# Shaping a nanobody against SecA

The target is the preprotein translocase subunit SecA from Bacteroidota, possibly a single domain of it: MLENSCYCCSGKAFEICCQPFLRGNRTPLIPEELMRSRYTAYVLANVDYLLETTLPSKRELYSRREIERWAKNSHWQKLEIIETEENIVMFKAYYRDKKLRPFVHYERSVFEQQEGKWYYADGTIIE

The starting binder is a nanobody: QVQLQESGGGLVQAGGSLRLSCAASGGTGRIVVMAWFRQAPGKAREFAAGINIVTDKTDYEDSVKGRFTISRDNAKNTMYLQMNSLKPEDTAVYYCAAALKFPSDLEDTKDEADYWGKGTQVTVSS

In silico complex, binder last:
């Protein structure tokens, strides 16, 4: 495994893929970029970034502690972008729990743009 | 695979200053937190200062606030601890720590650090 490869499985180096978004040096220009950076934030347990990139009106629906627990208790393995269409991203996140049992989180995510910035708005679990 | 190397320790008179360095090498692009801990003789290793590599937010143990300043040079992958107005009670081995995932608070880096340096001795004489 290349140590510099981005966690989001884009094939790019972390330094030119998700890191600029996480540092705030760049703003995601399309929903897929935001989704990839949010997946990387889960891998790194960067709860602040996850909340900051969630649609402001919906942030109170999420518990910081629950997000942190899931991020830290999961052994994240791979992100696979299945389909992108306008403001929708369908993806699979592969992970293992603390007992190393495999899971697939398959989600249809809806993103919204406010004041020129993309936010995660909603998600529907598929299957 | 990350290696941390501390330097800048030594003997200094009370009221003096020292600047510690922690150079990180190897696969350092995934480090998200760096921190300094210190261990005085007969005591547990305790948090002194920490820095969030992504946001540059810092935190300090109460007894060093206003006297110690943590900073970093992103281009050199090096963290610094500027220690001013040193007191005999600052005598300790100072350790650099790094984490690949964010702790809840920077002080929690002690329990969640993935890498530690070997330490550098700071001795403050009266």

The site combines target helix residues, including Leu22, Arg23, Leu44, Glu68 and Lys72, with neighboring loops. The binder's CDR1 meets target Tyr7, CDR2 meets Leu22, and CDR3 spans Leu44 and Lys72. Numbering is sequential along each chain, not an antibody scheme.

All structures and binding outcomes here are computed predictions, and none is measured experimentally. Each design is made from, and compared with, the best so far, called the reference.

## 1. F102Y+E112L

What happens with F102Y+E112L, both in CDR3? The design is predicted to bind worse. Binder Phe102 lies against target Leu44, Ala45 and Asn46, while binder Glu112 forms a salt bridge with target Lys72. Leucine cannot supply that charge, but the variant has no reliable placement, leaving the cause uncertain.

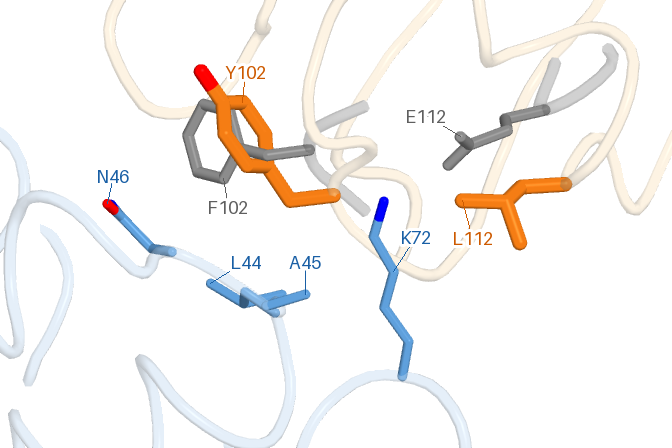
F102Y+E112L beside target Leu44, Ala45, Asn46 and Lys72, with old side chains gray, new ones orange and target residues blue. In every panel, a dashed line is a polar contact in that particular model; the text follows the consensus of the predictions, so the two can differ.

## 2. G27Y+F102V

How does G27Y+F102V fare? It ranks lower. Binder Gly27, in CDR1, only grazes target Glu3, and valine offers less surface than Phe102 for covering target Leu44. Either change could matter, since the complex cannot be modelled with confidence.

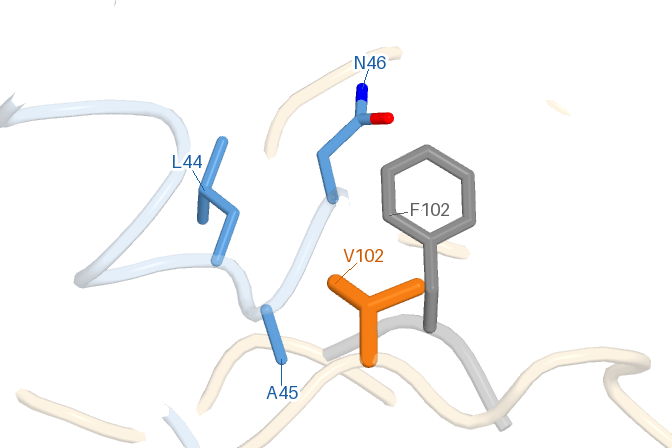
F102V beside target Leu44, Ala45 and Asn46.

## 3. F102N+S104H

What about F102N+S104H? This design is predicted to bind better and becomes the reference. Binder Asn102 keeps the backbone hydrogen bonds to target Leu44 and Lys72, though its packing shrinks to Ala45. Binder His104 hydrogen-bonds to target Glu68, as serine does, and also rests against it, while binder Val54 gains contact with target Phe14. Neither change can be credited alone.

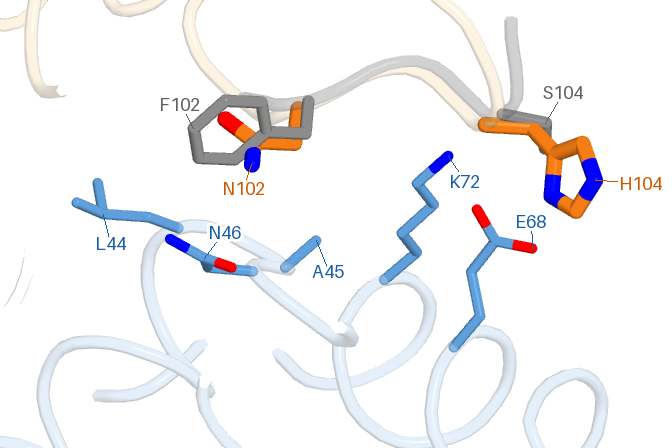
F102N+S104H with target Leu44, Ala45, Glu68 and Lys72.

## 4. T55L+K101R

Does T55L+K101R help or hurt? It is expected to help, and both changes are carried forward. In CDR2, Leu55 settles against target Leu22, which threonine only brushes. In CDR3, Lys101 hydrogen-bonds to the target backbone at Val43 and Ala71; arginine bonds at Ala71 and Lys72 and lies along Leu44 and Lys72. These gains may outweigh losing binder Val54's contact with target Leu22 and binder Asp56's salt bridge to target Arg23.

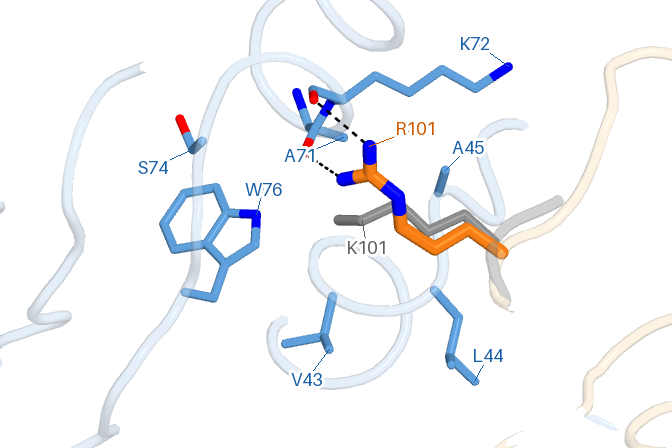
K101R among target Val43, Leu44, Ala71 and Lys72.

## 5. R30Q+R101L

What follows when R30Q+R101L replaces two arginines? Predicted binding is far worse. Binder Gln30 still touches target Tyr7, trading a hydrogen bond to the Ser5 backbone for one to Tyr7. Binder Leu101 still covers target Leu44 and Lys72, but its side chain cannot donate hydrogen bonds to the target backbone, a plausible cost.

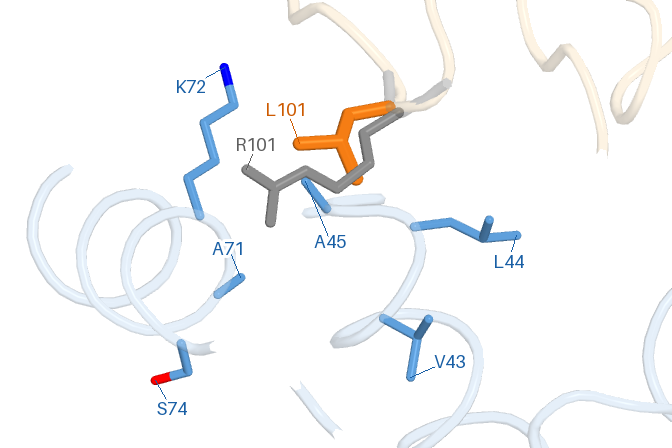
R101L with target Leu44, Ala45, Ala71 and Lys72.

## 6. I53E+V54Y

How does CDR2 take I53E+V54Y? The design ranks far lower. Binder position 53 keeps its backbone bond to target Arg23. Binder Tyr54 touches more of the target than valine does, including Leu22, Leu44 and Asn46, but loses the backbone bond to Gln19. Binder Asn102 also loses its bond to target Lys72, so the larger ring may be displacing the loops.

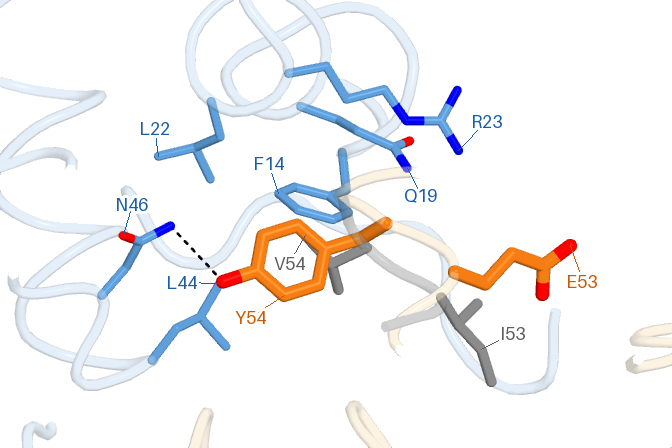
I53E+V54Y near target Phe14, Gln19, Leu22 and Arg23.

## 7. G29S+N102M

What do we expect from G29S+N102M? It is predicted to bind far better and becomes the reference. Where glycine has no stable contact, binder Ser29 touches target Glu3 and hydrogen-bonds to its backbone. Binder Met102 retains asparagine's backbone bonds and adds packing against target Leu44 and Asn46, which suits a flexible, nonpolar side chain. Both changes may contribute.

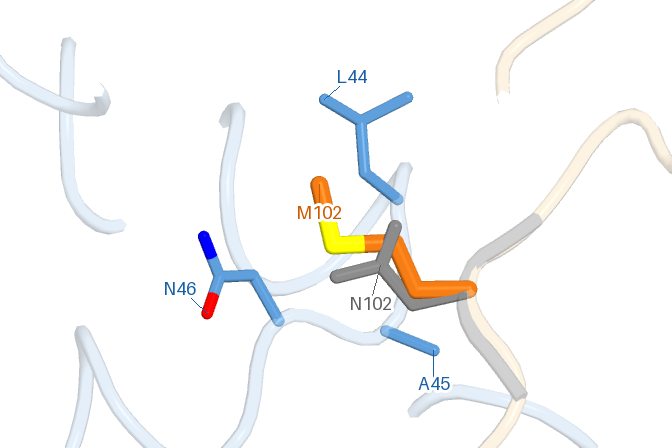
N102M beside target Leu44, Ala45 and Asn46.

## 8. T58I+H104S

Where does T58I+H104S land? It ranks about level, so the reference stays. Binder position 58 makes no lasting target contact with either side chain. Binder His104 now only skims target Glu68 and Lys72, and serine's hydrogen bond to Glu68 brings no evident advantage.

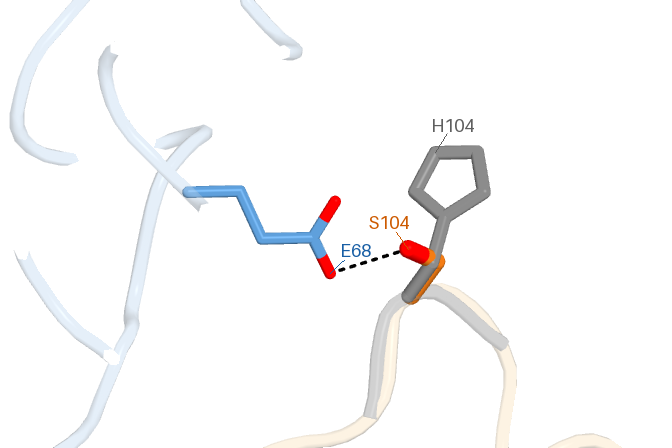
H104S beside target Glu68.

## 9. L100P+P103Y

What if L100P+P103Y relocates a proline within CDR3? This is expected to reduce affinity. Binder position 100 still grazes target Leu44, and binder Tyr103 meets target Lys72 more fully than proline does. However, hydrogen bonds from binder Ser29 to target Glu3 and binder Met102 to target Lys72 disappear, perhaps because the loop changes shape.

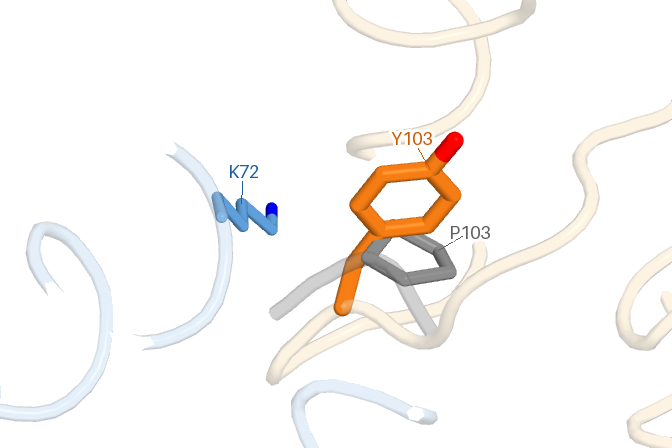
P103Y beside target Lys72.

## 10. D56S+E112R

What does removing two acids with D56S+E112R do? The design ranks far lower, with no dependable binding geometry. Binder Asp56 scarcely reaches target Arg23, whereas binder Glu112 pairs with target Lys72, despite sitting near the like-charged Glu68. Arginine could turn that attraction to lysine into repulsion.

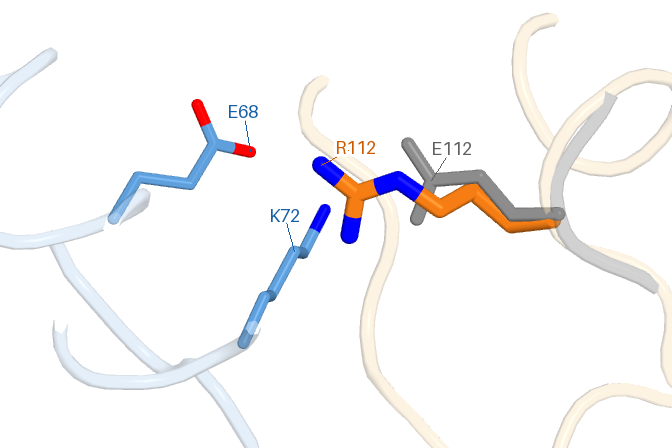
E112R laid onto the reference pose, with target Glu68 and Lys72.

## 11. D56G+E112R

And with glycine instead, in D56G+E112R? Predicted binding is again far worse, and the placement is uncertain. Serine and glycine at binder position 56 give the same result, which points toward the shared charge reversal, although both designs also lose Asp56.

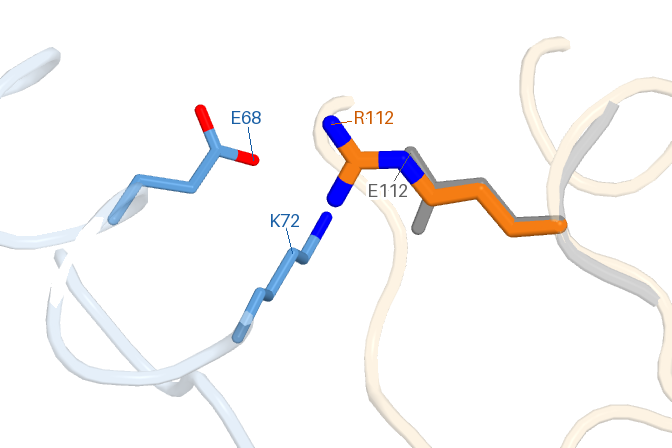
E112R from this design on the reference pose, near target Glu68 and Lys72.

## 12. L55W+M102N

How does L55W+M102N compare? It is expected to hurt greatly. Binder Trp55 spreads beyond target Leu22 to Arg23, Leu44 and Asn46. Yet binder Asn102 keeps only its backbone bond to target Leu44, and binder Val54 loses its packing there. Extra bulk apparently does not make up for these losses.

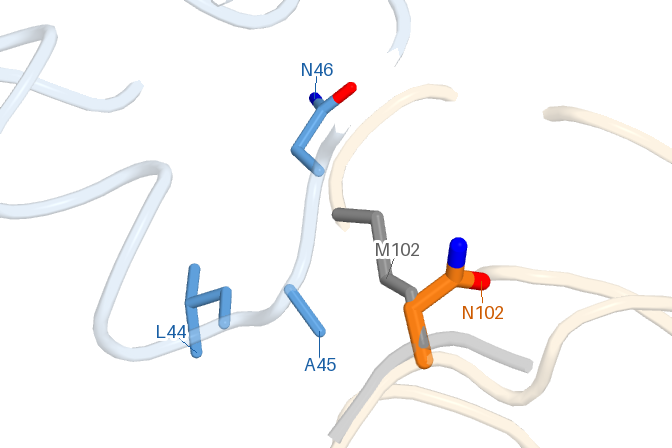
M102N with target Leu44, Ala45 and Asn46.

## 13. R101D+E112K

What comes of reversing two charges with R101D+E112K? The design is predicted to bind far worse and cannot be reliably placed. In the reference, binder Arg101 bonds to the target backbone at Ala71, Lys72 and Ser74. Aspartate lacks its reach and hydrogen-bond donors, while binder Lys112 may repel target Lys72.

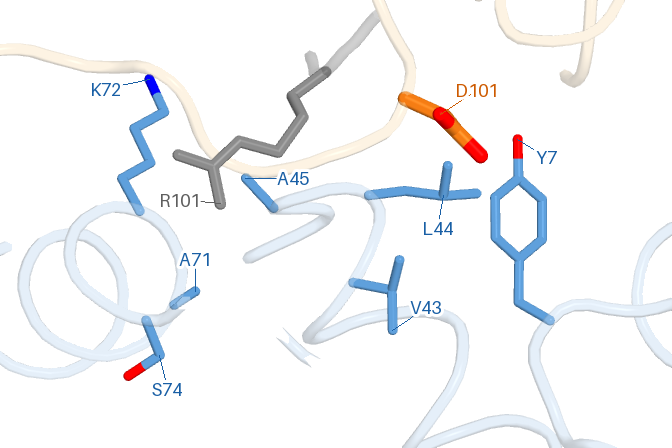
R101D laid onto the reference pose, among target Leu44, Ala71, Lys72 and Ser74.

## 14. V54I+L55M

What of V54I+L55M, which keeps both positions hydrophobic? It ranks far lower. Binder Met55 still meets target Leu22. Binder Ile54 keeps target Phe14 and Arg23 but loses Leu44 and the backbone bond to Gln19, and binder Met102 also stops packing against target Leu44. The fit seems sensitive to shape.

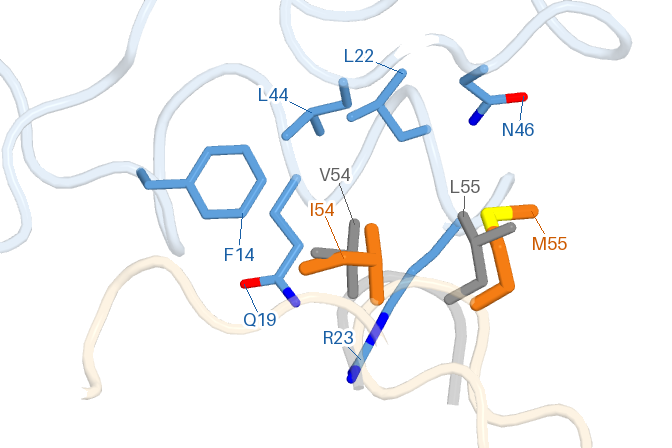
V54I+L55M among target Phe14, Gln19, Leu22 and Leu44.

## 15. R101M+E112W

What happens when R101M+E112W exchanges charges for hydrophobic groups? The pair is predicted to be very harmful, and no clear arrangement emerges. Methionine cannot reproduce binder Arg101's side-chain hydrogen bonds, nor tryptophan the salt bridge to target Lys72, so either loss could be responsible.

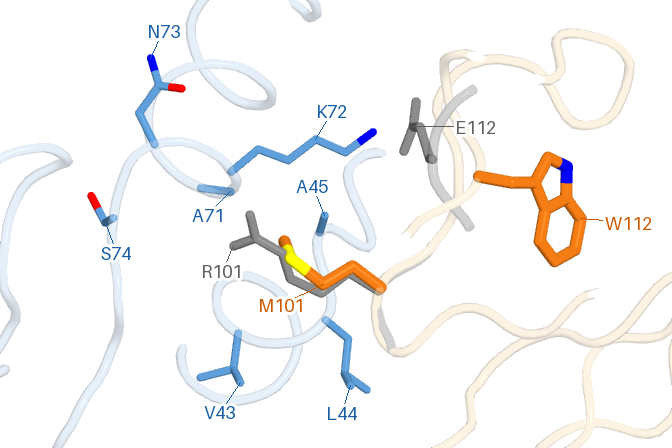
R101M+E112W laid onto the reference pose, near target Leu44, Ala71, Lys72 and Ser74.

## 16. V54Y+E112Q

Which way does V54Y+E112Q go? It is expected to reduce affinity sharply, and the modelled placement is unreliable. Glutamine keeps binder Glu112's size without the charge that attracts target Lys72. Tyrosine may also crowd binder Val54's place against target Phe14 and Leu44, consistent with design 6.

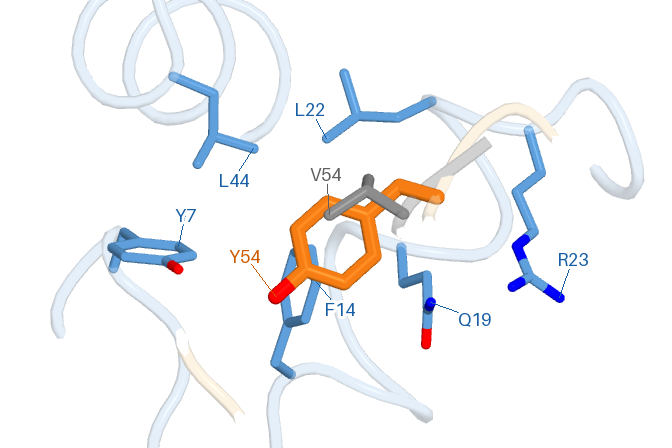
V54Y with target Phe14, Gln19, Arg23 and Leu44.

## 17. M102F+H104S

What if M102F+H104S restores two starting residues? The pair is predicted to be harmless, ranking about the same, and is not kept. Binder Phe102 makes methionine's contacts and adds target Ala45, while binder Ser104 bonds to target Glu68. Together with design 8, this suggests phenylalanine and methionine serve similarly here.

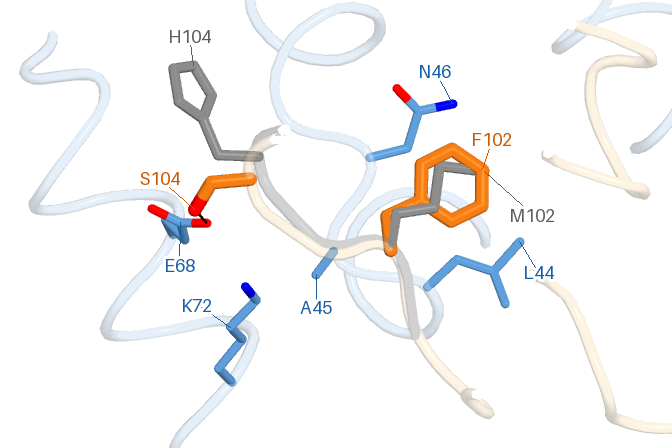
M102F+H104S with target Leu44, Ala45, Asn46 and Glu68.

## 18. D56K+L100K

How do the lysines of D56K+L100K fare? The design ranks far lower, and the nanobody sits differently. Binder position 56 goes from brushing target Arg23 to a salt bridge with Asp122 and contact with Gly123 and Ile125. Binder position 100 loses its faint touch on target Leu44. The new salt bridge thus belongs to another binding arrangement.

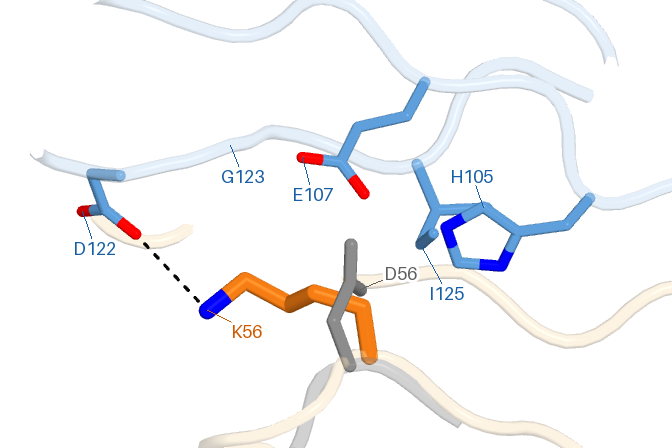
D56K with the old binder laid onto the new pose, near target Asp122, Gly123 and Ile125.

## What the target wants

Design 7 is the best overall, carrying G29S+T55L+K101R+F102M+S104H, and is predicted to bind far better than the start: QVQLQESGGGLVQAGGSLRLSCAASGGTSRIVVMAWFRQAPGKAREFAAGINIVLDKTDYEDSVKGRFTISRDNAKNTMYLQMNSLKPEDTAVYYCAAALRMPHDLEDTKDEADYWGKGTQVTVSS

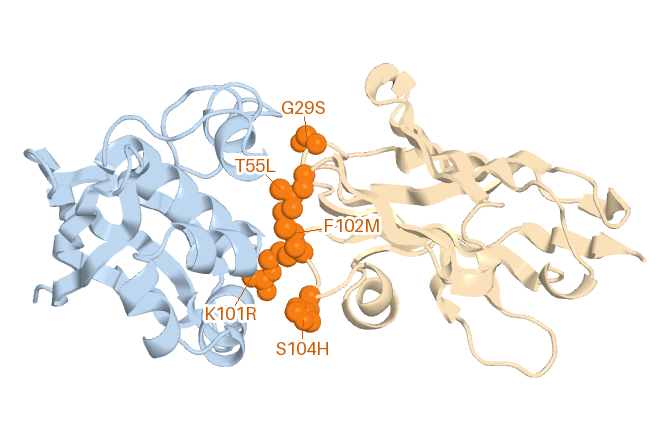
The final complex, with the target pale blue, the binder pale orange and side chains that differ from the start as orange spheres.

In the binder's CDR3, the predictions favor Arg101 donating hydrogen bonds to the target backbone around Ala71, and acidic Glu112 facing target Lys72. Binder position 102 bonds backbone to backbone with target Leu44, and methionine or phenylalanine packs well there, although the contacts do not explain why asparagine fares well in design 3. Binder position 104 accepts histidine or serine.

In CDR2, they favor compact Val54 against target Phe14 and Leu44, with Leu55 on target Leu22 and the loop's backbone bonded to target Gln19 and Arg23. In CDR1, the favored design has small, polar Ser29 at target Glu3 and Arg30 at target Ser5 and Tyr7.

Because the changes come in pairs, these individual preferences remain inferences. The predictions argue against removing binder Glu112's charge, giving up Arg101's hydrogen bonds, enlarging binder position 54 or moving the CDR3 proline. They tend to favor preserving backbone hydrogen bonds over adding bulk for more contact.